Sequence edits to a nanobody against DsrE

Target, the sulfur reduction protein DsrE from Chloroflexota: MSEAYKVIFHLDDYNSKRMGLTFSNIVNLFDDMSDENLEVELLVNGPAVKAFTKSNMHVLERVQQLAALGVDILLCRNALRVHGILHKDLPAEVEVVSSGVGWLVRRQAEDWIYIRP

Starting nanobody, numbered sequentially along the chain: QVQLVESGGGSVQAGGSLRLSCAASGYTDDLQIMGWFRQAPGKEREGVAALIVSSGKTYYADSVKGRFTVSLDNAKNTVYLQMNSLKPEDTALYYCAADDYNPTRDFLYGGFEYWGQGTQVTVSA

Predicted starting complex, target first:
Amino acid sequence: MSEAYKVIFHLDDYNSKRMGLTFSNIVNLFDDMSDENLEVELLVNGPAVKAFTKSNMHVLERVQQLAALGVDILLCRNALRVHGILHKDLPAEVEVVSSGVGWLVRRQAEDWIYIRP
Amino acid sequence: QVQLVESGGGSVQAGGSLRLSCAASGYTDDLQIMGWFRQAPGKEREGVAALIVSSGKTYYADSVKGRFTVSLDNAKNTVYLQMNSLKPEDTALYYCAADDYNPTRDFLYGGFEYWGQGTQVTVSA
């Protein structure tokens, strides 16, 4: 397999069980498919962005774990603005996209595998 | 709220140069990115160049690489676009844009919060 599997995970709910499942699914994917070339993104929008601040130590630890695996963690700018989360509040390991939904549409048009745990 | 005011547009012959300026005012302390977009008649607005405020890192559309330079004067909250070797294809209304977040992956799609009213650049053959 010379081609990468391209996977985008979607987290849109501020819910500890959903977030935990999402993080675990990503980690398990890398463990299960360790012999494969993976490109993995985690797209966070809606209320879920509220968990992704550097002051939230539990989530920060998971963010750092995913970043160490090479996961791109992408937060929706519009959601961040709605919830009053400033750029300076974000962990260094995350990135921002202008529109979460727009990014999901583009990735799916590019045949990325969509997973919403 | 942030206000952006462009200046420096005008007419020039092909091969010439222009320097655009954009002064930012209002609540500018949280700005993360500033940039330039353009729109030719009958075409969609497209990203031209952007600059990350904190690092000075710059990004350019392929069509302008090597010809245009974006820069920032932090003391004046003013971003510049130096446009050299201008071509008739560069004719457009040029907009300054800025945002409180850093959407570097998709800035070319115009997802910025603050926009100026634009300054016309016309390049004659």

All structures and effects of edits were inferred from computer predictions, and none was measured.

Trial 1. Q32→L/G111→M changed a CDR1 residue resting on target H87 and a CDR3 glycine that grazed target R77 and S98. Predicted binding dropped, and the starting design remained the parent. The variant could not be placed reliably on the target. There may have been little room for a side chain at 111.

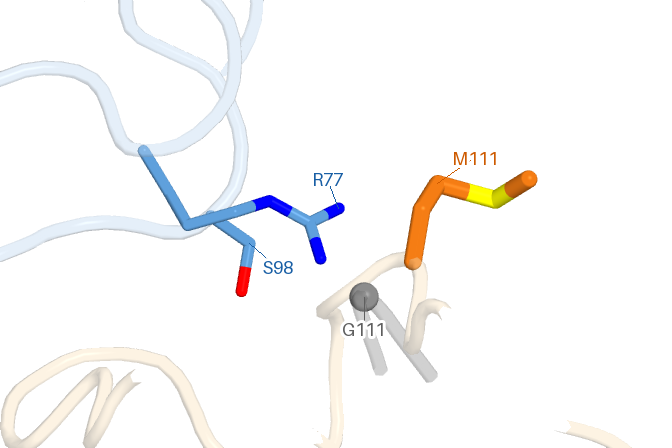
G111→M near target R77 and S98, with the old side chain gray, the new one orange and target residues blue. Dashes in these pictures mark polar contacts in a single prediction; the description keeps to bonds found in a majority of the models.

Trial 2. D106→N/Y109→G edited CDR3. D106 had packed against target V97, S98 and W103, hydrogen-bonded to S98 and paired with target R106, on which Y109 also lay. Swapped into the parent, the edits severely impaired predicted binding and left no dependable pose. Removing both a negative charge and a ring beside that arginine was a plausible cause.

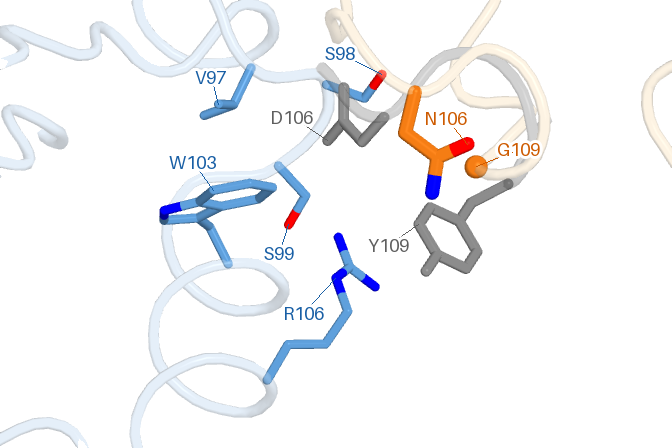
D106→N/Y109→G overlaid on the parent's pose, with target V97, S98, W103 and R106.

Trial 3. Y101→R/N102→S/G111→V/F112→L all fell in CDR3. Y101 had nestled among target R77, L80, R81, I85, L86 and H87, hydrogen-bonding to the I85 backbone; the others made only glancing contacts. Modelled binding moved far downward, with no settled pose. An arginine at 101 may have been repelled by the target's arginines, though its effect was not isolated.

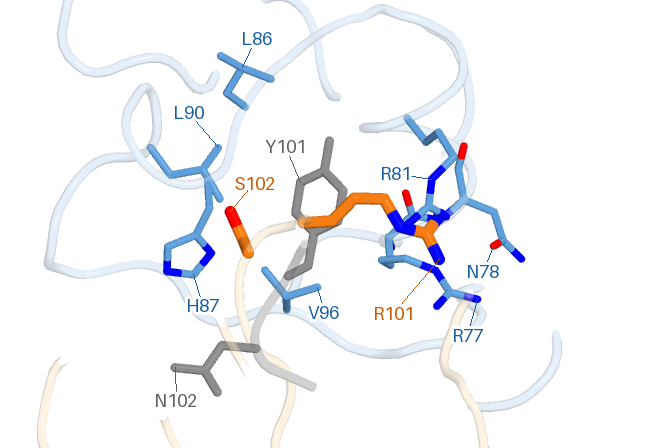
Y101→R/N102→S overlaid on the parent's pose, with target R77, R81, L86 and H87.

Trial 4. Q32→N/R105→H/G111→L/E113→Y included two charged CDR3 residues. R105 had formed salt bridges with target E41, D72 and E95, and E113 with target R81; Q32 and G111 lay by target H87 and R77, respectively. The model said the interface weakened greatly, and gave no trustworthy pose. Lost charge pairing was a likely contributor, since histidine is shorter than arginine and mostly neutral.

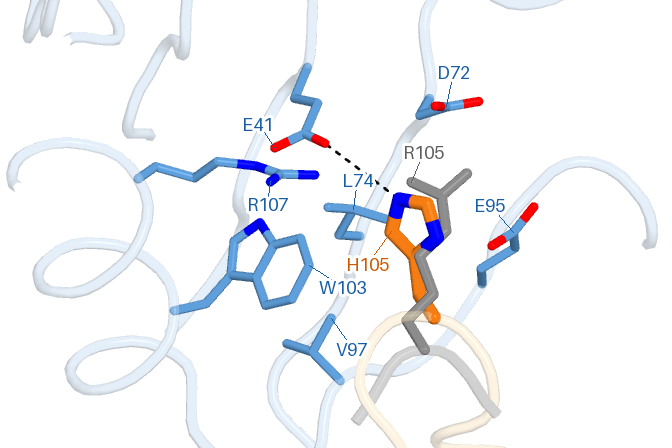
R105→H with target E41, D72, L74, E95 and W103.

Trial 5. Y101→V/R105→D replaced the ring beside target L80 and the arginine facing the target's acidic strand residues. The binder's predicted hold loosened sharply, and its placement became uncertain. Valine probably could not fill the ring's space, while aspartate would have set a negative charge against other negative charges.

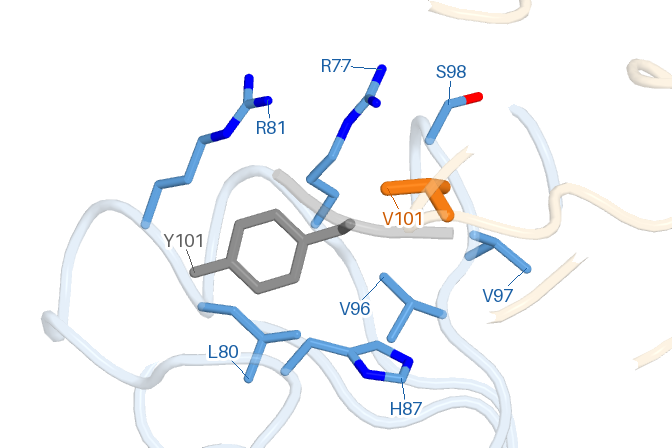
Y101→V with target R77, L80, R81 and H87.

Trial 6. D99→S/Y101→W/P103→I changed a CDR3 aspartate paired with target R77 and R81, the tyrosine bonded to target I85, and a proline on target V97 and S98. The binder was expected to bind about as before, so the parent stayed. W101 kept most of the packing, and both it and I103 reached target V96, while binder T104 gained a hydrogen bond to target E95. These gains may have offset the loss of the I85 bond and the salt bridges from D99 and E113.

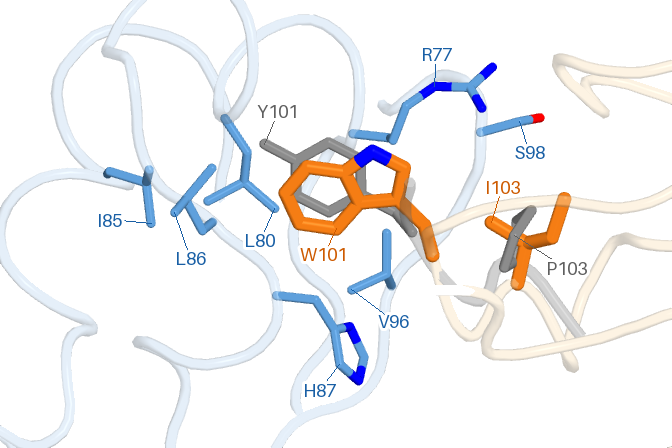
Y101→W/P103→I with target R77, L80, H87, V96 and S98.

Trial 7. Y101→F/N102→F/D106→N/G111→K altered the residues hydrogen-bonded to target I85 and S98, along with N102, which brushed target H87 and V96, and the glycine near target R77. Predicted binding dropped steeply, and no clear pose emerged. Since tryptophan had been tolerated at 101 without the I85 bond, the missing hydroxyl seemed a weaker suspect than neutralizing D106 or placing lysine near an arginine.

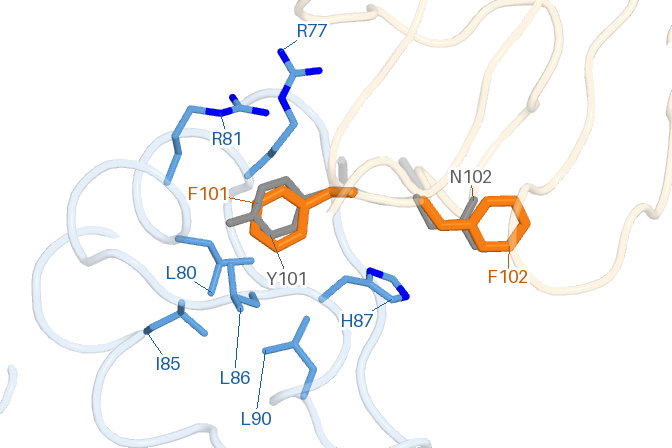
Y101→F/N102→F with target R77, L80, I85 and H87.

Trial 8. Q32→S/D100→S/P103→F/Y109→W changed two residues near target H87, the proline on target V97 and S98, and the tyrosine on target R106. The set boosted predicted binding, and this variant became the parent. F103 kept the proline's contacts and extended to target R77, W109 stayed on target R106, and binder N102 settled against target H87, which both serines only skimmed. The broader ring at 103 may have helped, but no edit could be credited alone.

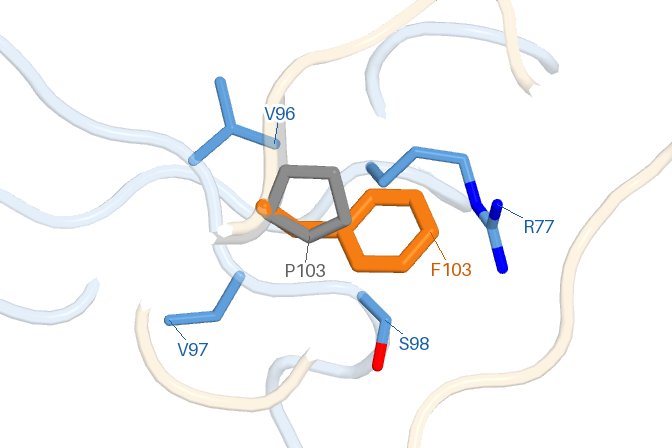
P103→F with target R77, V96, V97 and S98.

Trial 9. Y101→D/R105→M/D106→G/G111→A replaced the side chains engaging target L80, the acidic patch and S98, plus a glycine whose backbone now hydrogen-bonded to target R77. Relative to the parent, modelled binding moved far downward, without a credible pose. The edits probably stripped away too much ring packing, charge pairing and hydrogen bonding at once.

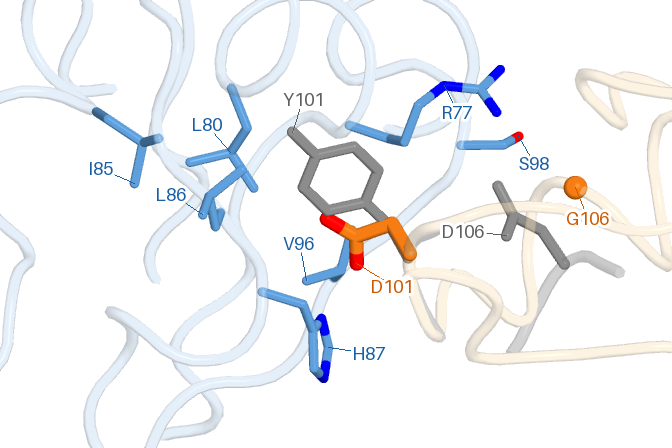
Y101→D/D106→G overlaid on the parent's pose, with target R77, L80, I85, H87 and S98.

Trial 10. S32→Q/S100→D/N102→V restored two starting residues where serines had skimmed target H87, and replaced the asparagine packed against it. The model said the interface strengthened, and all three edits were carried forward. Q32 and V102 both packed on target H87, while D100 touched it lightly. Fuller packing around the histidine was a possible reason. The result also suggested that the serines had not driven the gain in trial 8.

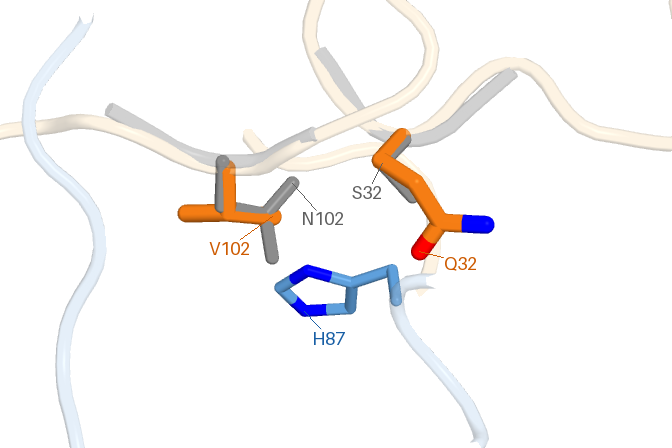
N102→V/S32→Q with target H87.

Trial 11. R105→F/W109→V changed the arginine bridging target E41, D72 and E95 and the ring lying on target W103 and R106. The predicted hold loosened greatly. F105 still packed on target D72, L74, E95 and W103 but could form no salt bridges. V109 scarcely reached target R106, and binder D106 lost its packing on target S98. Packing at 105 apparently did not replace charge, although the smaller residue at 109 may have shared the blame.

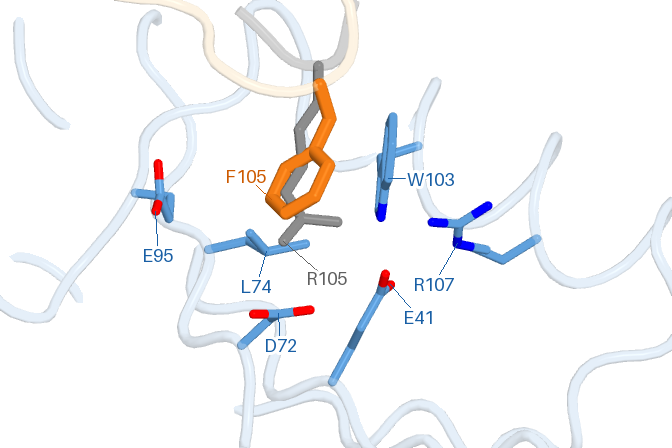
R105→F with target E41, D72, L74, E95 and W103.

Trial 12. R105→H/G111→Y edited that same arginine and the glycine bonded to target R77. The binder was predicted to bind less readily. H105 hydrogen-bonded to target E95 and packed on target W103 but made no salt bridges. Y111 lost the backbone bond and only brushed target R77 and S98, so the added bulk seemed to offer little in return.

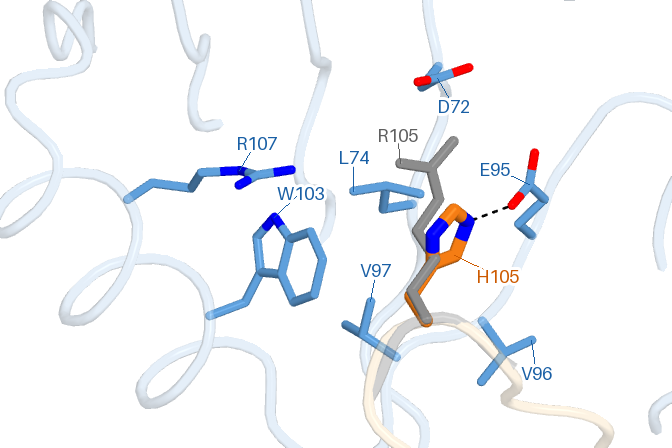
R105→H with target D72, L74, E95 and W103.

Trial 13. D100→R/D106→I replaced a CDR3 aspartate at the edge of target H87 and the one hydrogen-bonded to target S98. Predicted binding fell sharply. R100 pressed against the like-charged target R81, I106 made no lasting contact, and binder R105 lost its bridge to target E41. Binder T104 picked up contacts with target E95 and V96, but these apparently could not offset the repulsion and the lost S98 bonds.

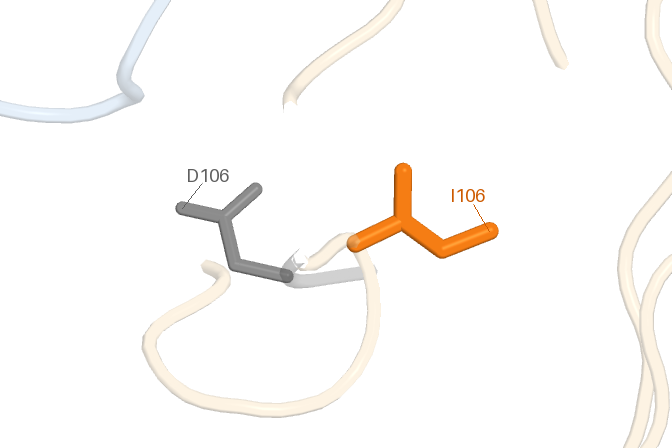
D106→I with the parent overlaid on the new pose and no target residue near enough to draw.

Trial 14. D99→T/R105→F changed the salt-bridge partners of target R77 and of the target's acidic patch. The pair badly impaired predicted binding, leaving no reliable pose. Losing the D99 charge had been tolerated within trial 6, so R105→F was the likelier cause, perhaps worsened by uncoupling both sites together.

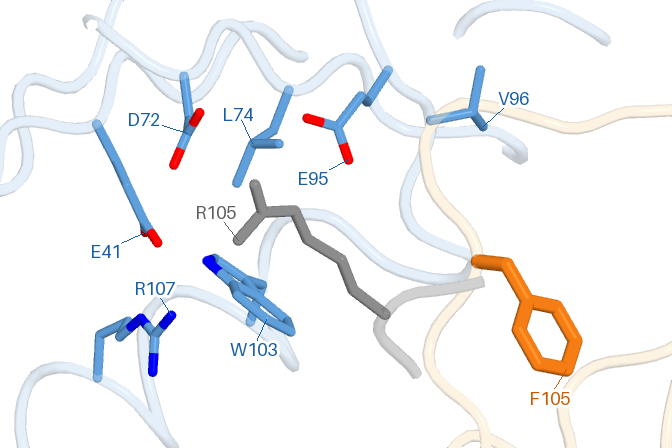
R105→F overlaid on the parent's pose, with target E41, D72, E95 and W103.

Trial 15. V102→F/R105→Y put rings in place of the valine on target H87 and the arginine among the target's acids. Modelled binding moved far downward. F102 still packed on target H87, and Y105 hydrogen-bonded to target E95 and packed on target L74 and W103. The salt bridges from 105 were gone, however, and binder F103 slipped off target V97. Again, a neutral residue seemed a poor substitute for arginine.

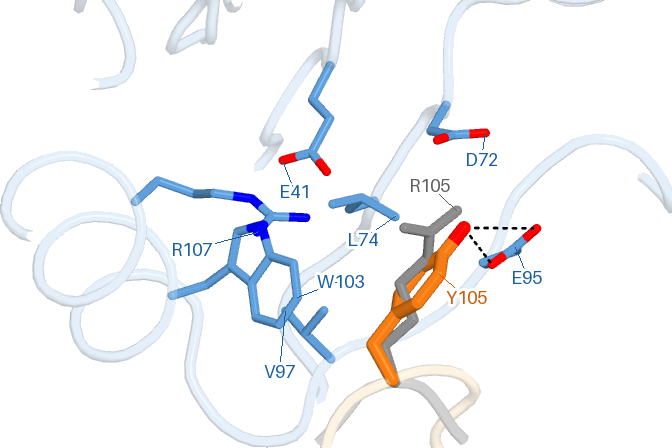
R105→Y with target E41, D72, L74, E95 and W103.

Trial 16. F107→W/W109→Y changed a CDR3 residue with no persistent target contact and restored tyrosine where tryptophan had lain on target W103 and R106. The model said the interface strengthened, and both edits were kept. W107 likewise made no stable contact, Y109 packed on target R106, and binder Y101 regained packing on target I85. These contacts did not clearly explain the gain.

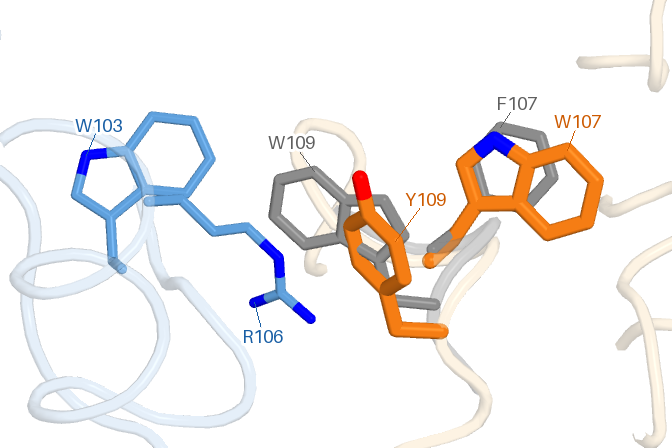
W109→Y/F107→W with target W103 and R106.

The best design came from trial 16 and differed from the start by N102→V/P103→F/F107→W. Its predicted binding was far better than the start's, and its interface was modelled with confidence.

Final sequence: QVQLVESGGGSVQAGGSLRLSCAASGYTDDLQIMGWFRQAPGKEREGVAALIVSSGKTYYADSVKGRFTVSLDNAKNTVYLQMNSLKPEDTALYYCAADDYVFTRDWLYGGFEYWGQGTQVTVSA

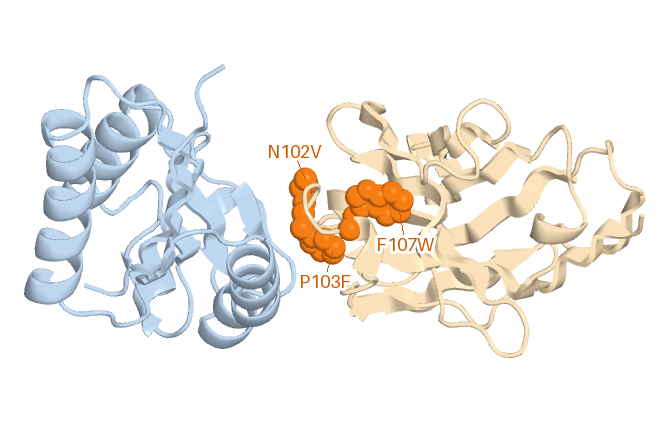
The final complex, with the target pale blue, the binder pale orange and side chains that differ from the start as orange spheres.

The predictions favored a CDR3 that matched the target's charges and laid rings on its nonpolar surfaces. Binder R105 carried the interface at target E41, D72 and E95, and binder D106 at target S98. Every variant replacing either fared worse, although each included other edits. Position 101 called for a large aromatic among target R77, L80, R81 and H87: tyrosine, or possibly tryptophan.

Around that core, the predictions favored Q32 and V102 against target H87, F103 on target V97 and S98, a ring at 109 on target R106, and W107 for reasons that remained unclear. The binder's acidic D99, D100 and E113 complemented target R77 and R81, but appeared more dispensable. They argued against neutral or acidic residues at 105, loss of the aspartate at 106, small residues at 101 or 109, positive charges near the target's arginines, and any side chain in place of G111.